# Designing a minibinder against a Brevibacillus DinB family protein

The surface under review belongs to a DinB family protein from Brevibacillus. It combines the exposed sides of several helices with short strands and neighboring loops, and the binder is a miniprotein of 63 residues. All structures and binding effects described here are computed, not measured.

Target sequence: MSTAILNSGKSIRKILVHQLQSLPEEYFNVQPVPFNNTVNWNVGHIIVSLNTFLSLCGIDTIDLPEGYPGLYKMGTKPADWTDAPPSKEELLQYLTSQLNHLSEVAPEALEGALNSPITMGPLQFEQKAELCNFAFVHEAMHASTIASLLKVIKHQESATK

Starting binder: MPSPEARARYSEAARQLLIALFGSEEAADRFIEHMSDPEQIMAVLLGDYDDNDPPPRKVFPRR

The two are predicted to dock like this:
């Protein structure tokens, strides 16, 4: 079970990195009218959130720039940023570093119960593997948001040709 | 402070997770108050939650 969870997480991250590598940087900071965030924010949020979920499972994480939680944690948004956000290149570096780190996580690190069961409304986590699996489900949701952002951006771009 | 009803939907471990995710007790407690509605949970998972302007508490009409 733990090997399958880690493989799925690595697969989602590989797909995301591949998509983003080919994406021109100017698309990272476009905020279409229907959206409250950008590709940049969603990528940073994936990075910060994975570190948080792994830490709660007792798994070591890579180091992130000190300012990343303030830019990307739950409840933030690009409209509140006061400085230029991290570049596409920097974000891809951290996405790739996390992917490499996941390959170093032994499946046994996901075994066992959380110190305390987590109940958040309809969400319930009793085992480390469940929380780690949700980290990858969460990443997939934000990757889908990125795909939706890109559909709208590219549609608007075609309409102004 | 969240209402007793909203707070009861969250274990203490869940509150500690939210404190870690938001970086403050106050933001976590605002989130707990607003997360009594499945529609608002979906908004959060899609990245639409704004802690400075959280969605209003939804009151379902009586039927």
């Amino acid at each position: 079970m733990s090997t399958a969870i880690l493989n799925s997480g690595k697969s989602i991250r590989k797909i995301l990195v591949h998509q983003l590598q080919s994406l021109p940087e100017e698309y990272f900071n476009v905020q279409p009218v229907p959206f409250n965030n950008t590709v940049n924010w969603n990528v940073g949020h994936i990075i910060v959130s994975l570190n948080t979920f792994l830490s709660l499972c007792g798994i070591d994480t890579i180091d992130l720039p000190e300012g990343y939680p303030g830019l990307y944690k739950m409840g933030t948004k690009p409209a509140d940023w006061t400085d230029a956000p991290p570049s596409k290149e920097e974000l891809l570096q951290y996405l790739t570093s996390q992917l490499n780190h996941l390959s170093e996580v032994a499946p046994e690190a996901l075994e066992g119960a959380l110190n305390s069961p987590i109940t958040m409304g309809p969400l319930q986590f009793e085992q480390k593997a469940e929380l780690c699996n949700f980290a990858f489900v969460h990443e997939a949701m934000h990757a889908s948001t990125i795909a939706s952002l890109l559909k709208v951006i590219k549609h608007q771009e075609s309409a102004t040709k | 402070m969240p209402s007793p009803e909203a707070r009861a939907r969250y274990s203490e471990a869940a509150r500690q997770l939210l404190i870690a995710l938001f970086g403050s007790e106050e933001a976590a407690d605002r989130f707990i108050e607003h997360m009594s509605d499945p529609e608002q949970i979906m908004a959060v998972l899609l990245g639409d939650y704004d802690d400075n302007d959280p969605p209003p508490r939804k009151v379902f009409p009586r039927r």

Each trial edits the incumbent, the best design so far. Target residues are labeled as such, and all others belong to the binder.

## The binder's helices and the target's strand edge

Trial 1, A13M+L17K+L45F+D48N, is predicted to impair binding. Neither this variant nor the starting design settles into a reliable pose, so contacts cannot explain the difference. The start remains the incumbent.

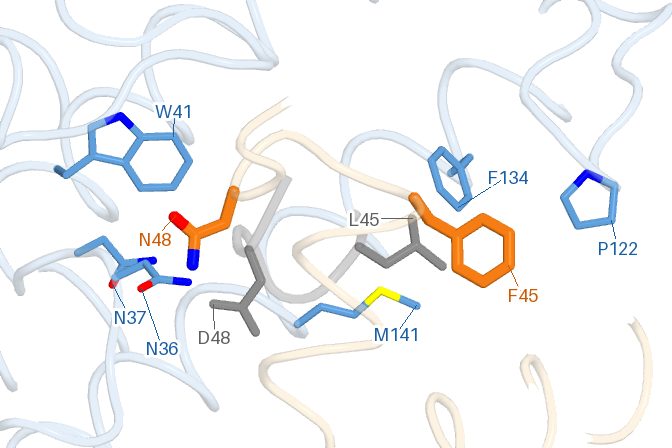
L45F and D48N near target N36, N37, W41, P122, F134 and M141, with old side chains gray, new ones orange and target residues blue. Here and below, any dashes link polar atoms that lie close in one sampled model; a bond that most other predictions lack is treated as absent in the text.

In trial 2, R9L+F22W is predicted to be neutral and is not kept. Contacts do emerge: L9 forms a backbone hydrogen bond with target G121, and W22 rests on target M74 and G75.

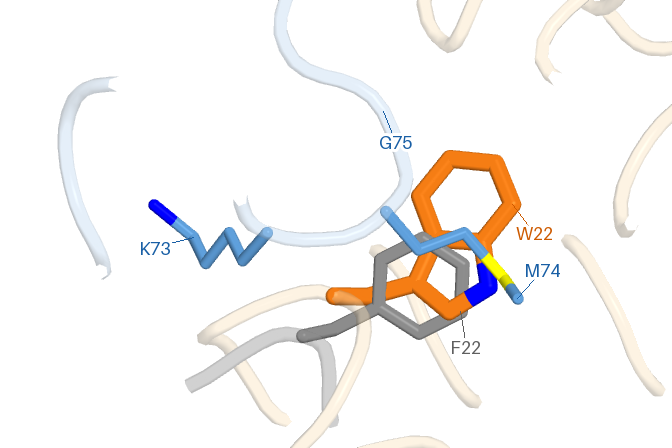
F22W beside target K73, M74 and G75.

Trial 3, S11N+A13G, brings a predicted gain and becomes the incumbent. In the loop before the binder's second helix, N11 hydrogen-bonds to the backbone of target P117 and T119, pairs its own backbone with T119, and packs against target I118 and T119. G13 only grazes target residues 116–118. An amide suits an exposed strand edge, and glycine may allow a close approach, though the two effects cannot be separated.

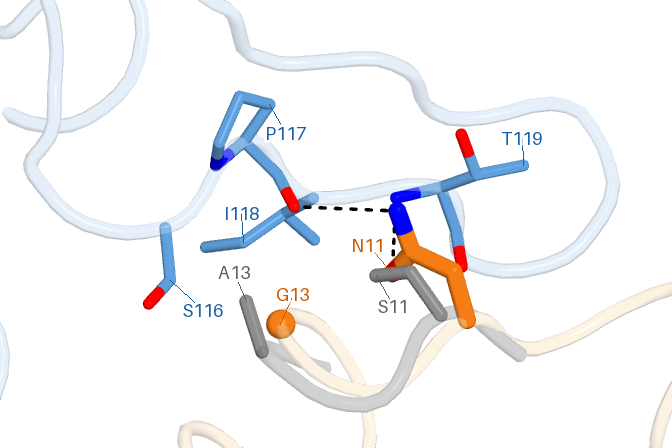
S11N and A13G alongside target S116, P117, I118 and T119.

## The hydrophobic center and its margins

Trial 4, R9V+L45F, is predicted to improve binding, and both edits are carried forward. V9 keeps the backbone bond to target G121. In the fourth helix, L45 lies against target F134 and M141, whereas F45 reaches target M74, M120, L123, F134 and H138, retaining a backbone bond to target H142. Nearby, I41 shifts from target P122 to M120, while P38 picks up P122 and L46 meets target M141. The ring plausibly fills this largely nonpolar site better, although R9V may contribute.

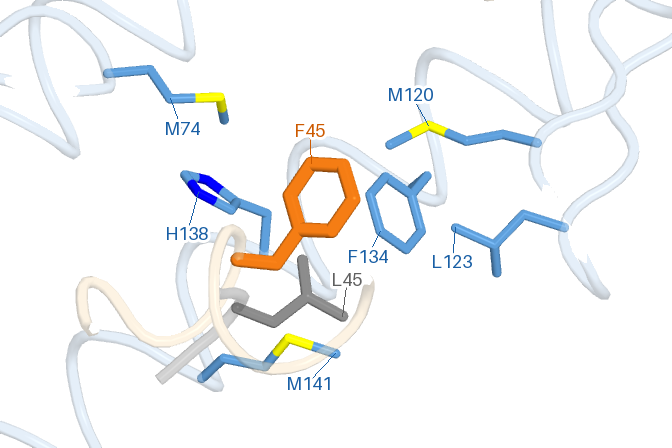
L45F among target M74, M120, L123, F134, H138 and M141.

For trial 5, G13L+P38N, the result is a large predicted loss, and the incumbent stands. No dependable pose remains. Leucine may crowd the strand edge that G13 skims, while asparagine replaces the proline ring that sits on target P122.

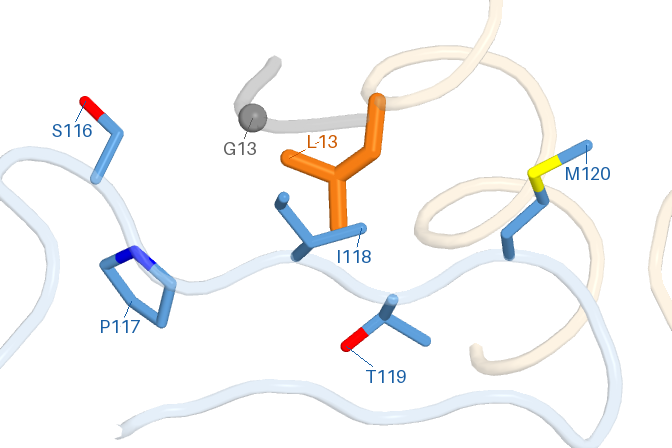
G13L near target residues 116–120, with the variant overlaid on the earlier design's pose.

Trial 6, A14V+L21Y+I41A+F45H, is computed to be strongly unfavorable and is dropped. In the incumbent, A14, I41 and F45 all touch target M120, and L21 packs against target T52, F53 and M74. The variant has no reliable pose, perhaps because it changes the size or polarity of so much of this cluster at once.

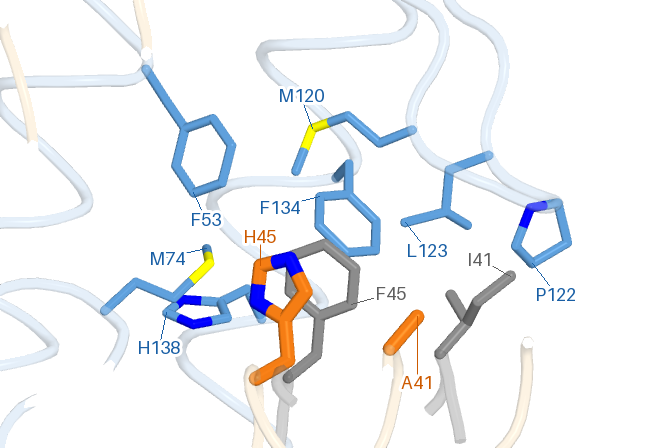
F45H and I41A near target F53, M74, M120, P122, L123, F134 and H138.

Trial 7, M35A+P61G, is predicted to be beneficial and gives the new incumbent. Both positions lie in loops and make no lasting target contact before or after, so the interface does not explain the gain.

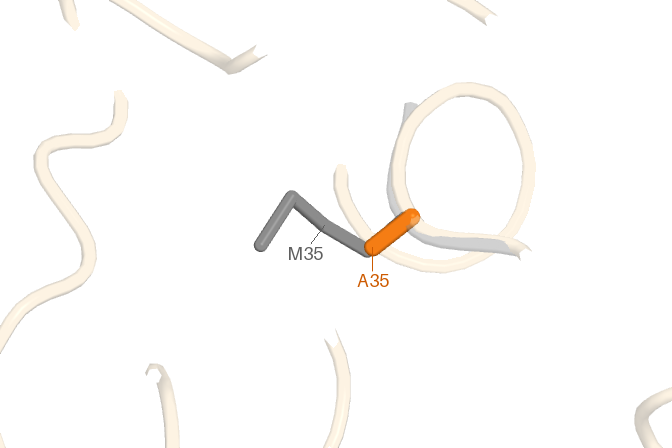
M35A, with no target residue close enough to draw.

In trial 8, G13A+Q40F+I41Y+V44F is predicted to be severely damaging, and the edits are discarded. A13 now packs against target S116 and I118, but N11 loses a hydrogen bond to target T119. Position 41 leaves target M120 for P122, F44 merely brushes target M74 where valine packs against it, and position 40 stays off the target. Despite new contacts from Y10, L17 and F45, the added bulk appears to displace the existing fit.

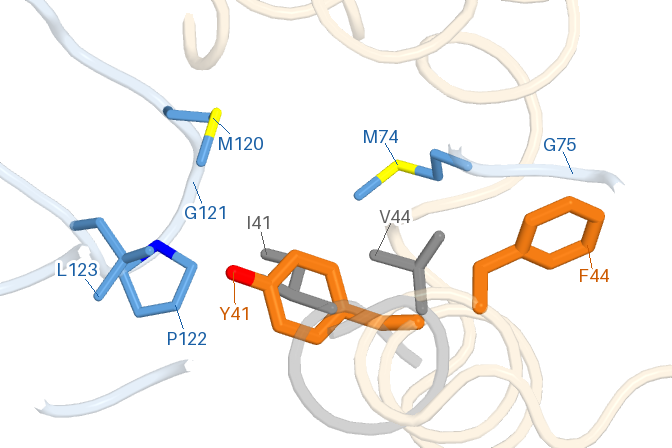
I41Y and V44F near target M74, G75 and residues 120–123.

Trial 9, P4A+S36T+V44I+P56F, is computed to be favorable and takes over as the incumbent. Only position 44 touches the target, with isoleucine preserving valine's packing on M74. L46 gains a backbone bond to target T145, and the salt bridge to target K77 passes from D50 to D51. A slightly larger aliphatic side chain may suit the methionine, but no edit is isolated.

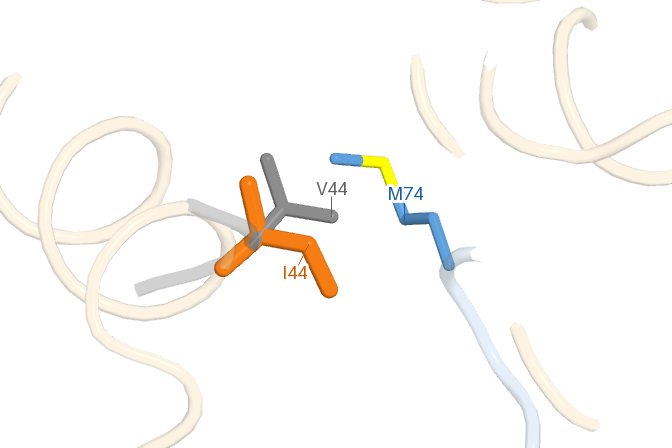
V44I beside target M74.

## The periphery and the target's M74 loop

Trial 10, I19V+S24D, is predicted to be neutral, leaving the incumbent in place. Neither position makes steady target contact in either form, and a new hydrogen bond from Q16 to target S116 brings no evident benefit.

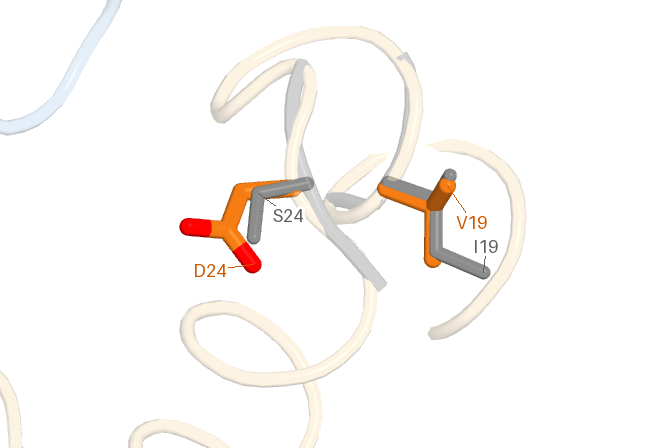
I19V and S24D, with no target residue near enough to show.

In trial 11, S24D+M42L is predicted to be tolerated, without a gain, and is not adopted. D24 again stays off the target. L42 only skims target M141, against which M42 packs, suggesting that this contact matters little.

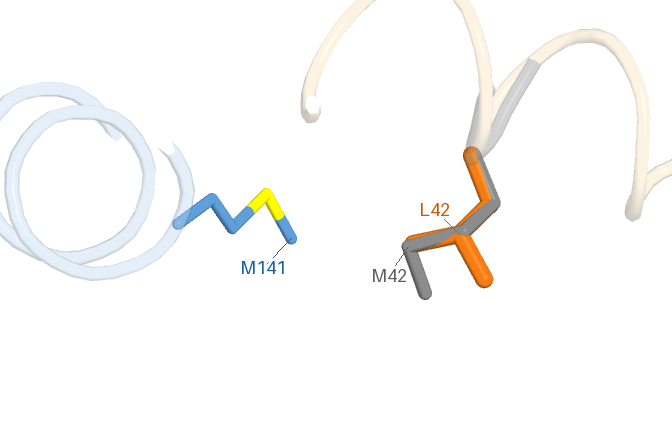
M42L next to target M141.

Trial 12, F22W+D48N, gives a predicted loss and is set aside. W22 still covers target M74 and G75 but lacks F22's backbone bond to target K73. L17, F45 and D51 lose packing on target M120, L123 and K77, respectively. The larger ring may shift the binder. However, F22W is part of neutral trial 2, and D48N, though it makes no steady contact here, also appears in unfavorable trial 1, so either could be responsible.

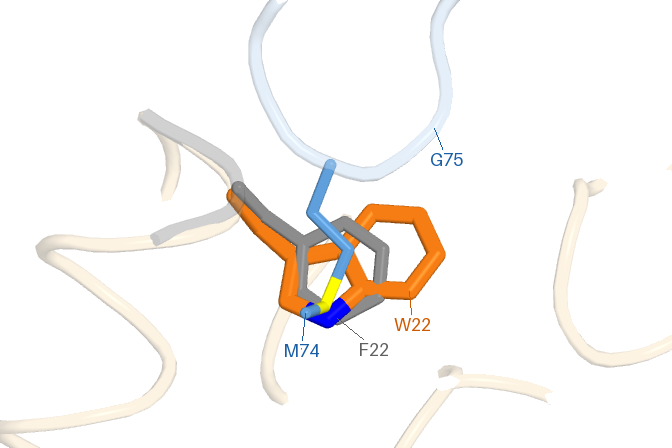
F22W beside target M74 and G75.

Trial 13, P38L+I41L+L46I+F60Y, is predicted to impair binding sharply and is not retained. L38, L41 and I46 keep their respective packing partners, target P122, M120 and M141. However, position 46 loses its backbone bond to target T145, Y60 leaves target G75, and L41 contacts target L123 while F45 no longer does. Even swaps among nonpolar residues may disturb how the helix sits.

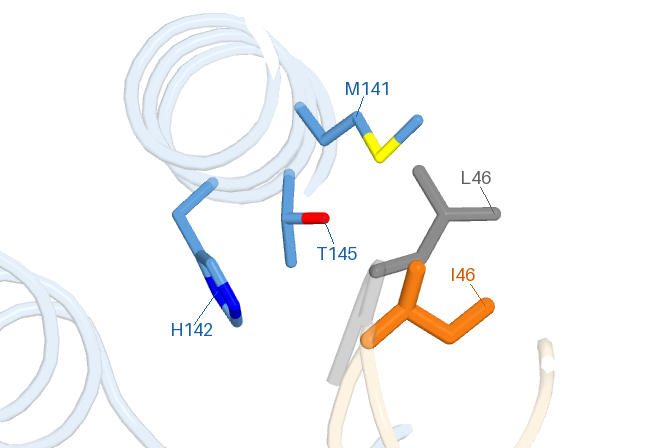
L46I near target M141, H142 and T145.

## Polar and aromatic contacts across the site

With trial 14, N11H+A20V+F22L+D51Q, comes a large predicted loss, so the incumbent is unchanged. H11 keeps backbone pairing with target T119 but loses asparagine's side-chain hydrogen bonds and its packing on target I118. Position 20 moves from target L56 to T52, and L22 no longer covers target G75. Q51 trades the salt bridge with target K77 for a hydrogen bond to the G75 backbone. L17 and L21 also leave target F53, so the damage may have several sources.

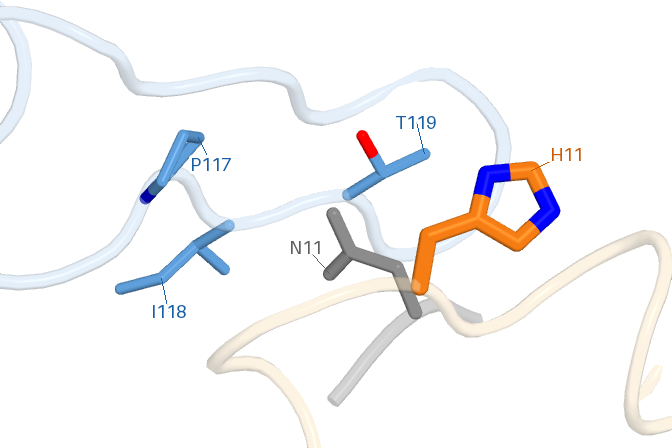
N11H alongside target P117, I118 and T119.

Trial 15, V9F+F45E, is predicted to be strongly deleterious and is rejected. F9 keeps the backbone bond to target G121 and adds packing there and on target M120. E45 hydrogen-bonds to target H45 and H138 but gives up the ring's contacts with target M74, M120, L123 and F134. The polar bonds probably cannot repay the lost packing and the cost of burying a carboxylate.

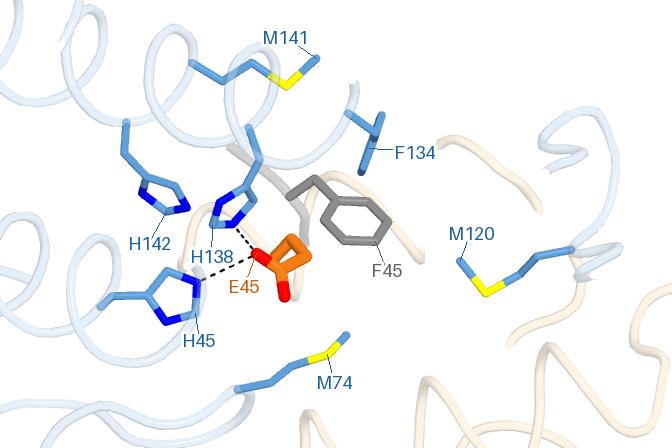
F45E among target H45, M74, M120, F134, H138, M141 and H142.

Trial 16, L18I+F45L+D51S+F60T, is computed to be unfavorable and is not carried forward. I18 stays on target M120, but L45 keeps only M120 of the ring's packing partners. S51 touches target K77 without a salt bridge, and T60 leaves target G75. New contacts from Y49 apparently do not compensate. The result agrees with trial 4 in favoring phenylalanine at 45, though neither trial tests it alone.

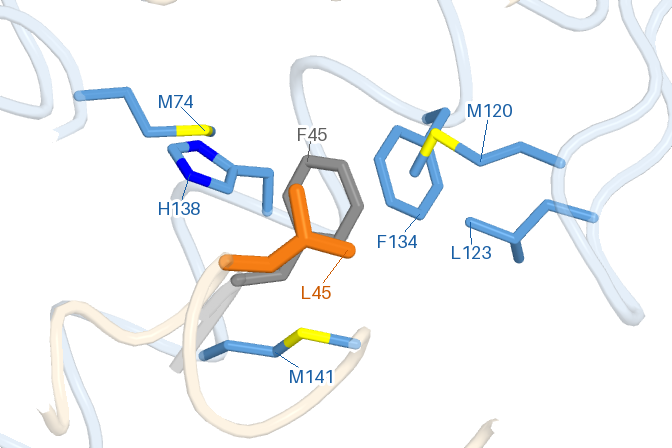
F45L among target M74, M120, L123, F134, H138 and M141.

Trial 17, L18K+I44N, is predicted to be highly damaging, and the incumbent holds. L18 and I44 cover target M120 and M74, respectively, and with them replaced no reliable pose is found. Charged and polar side chains are likely poor partners for these methionines.

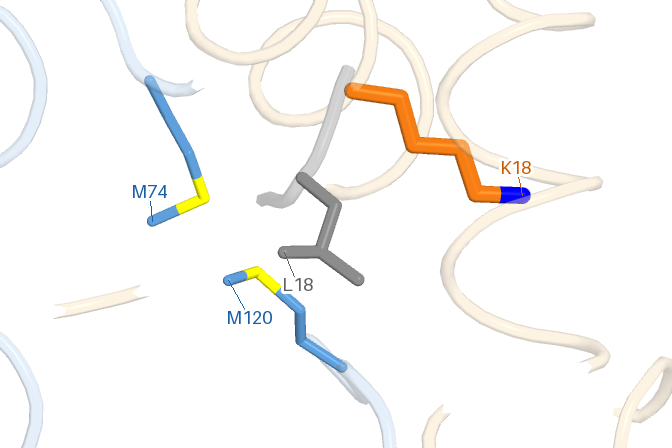
L18K near target M74 and M120.

In trial 18, N11T+Y49Q is predicted to impair binding substantially and is discarded. T11 retains the hydrogen bonds to target P117 and T119 but loses packing on target I118. Y49 lightly touches target N36 and G75, whereas Q49 makes a backbone bond to N36. These modest changes do not readily explain so large a loss.

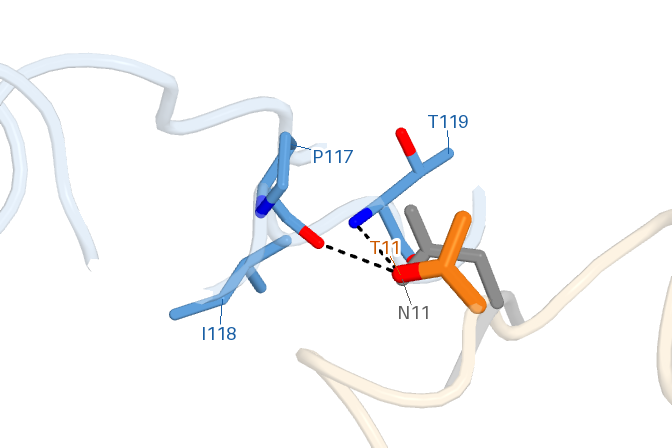
N11T alongside target P117, I118 and T119.

## What the target favors

The best design is the one from trial 9, carrying P4A+R9V+S11N+A13G+M35A+S36T+V44I+L45F+P56F+P61G. It has a confidently modeled interface and is predicted to bind far better than the start.

Final binder: MPSAEARAVYNEGARQLLIALFGSEEAADRFIEHATDPEQIMAIFLGDYDDNDPPFRKVFGRR

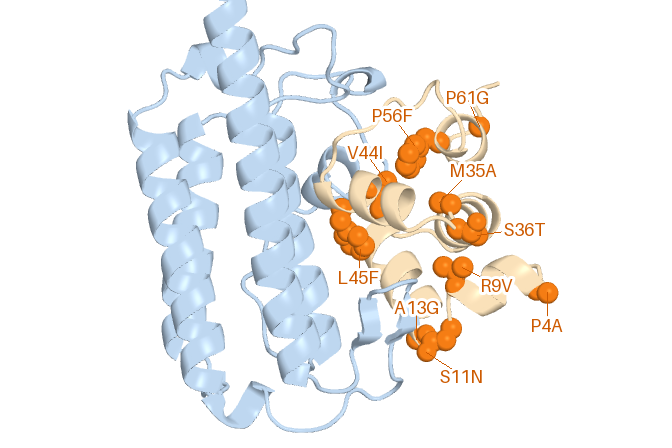
The final complex, with the target pale blue, the binder pale orange and side chains that differ from the start as orange spheres.

The predictions favor nonpolar cover for target M120 and M74. Phenylalanine at 45 spans both and reaches target L123, F134 and H138. Around it, A14, L17, L18 and I41 meet M120, while L21, F22 and I44 meet M74. Along the target's strand edge, the preferred arrangement is asparagine at 11, glycine at 13 and a backbone bond from position 9 to target G121. At the margins, the best design keeps P38 on target P122, L46 by target M141 and T145, and an acidic residue facing target K77.

Positions 19, 24 and 42 appear to tolerate the substitutions tried. The predictions argue against charged or polar residues at 18, 44 and 45, extra bulk at 13, aromatic rings at 41 and 44, and replacing N11. Because every trial combines edits, these preferences remain inferences about individual positions.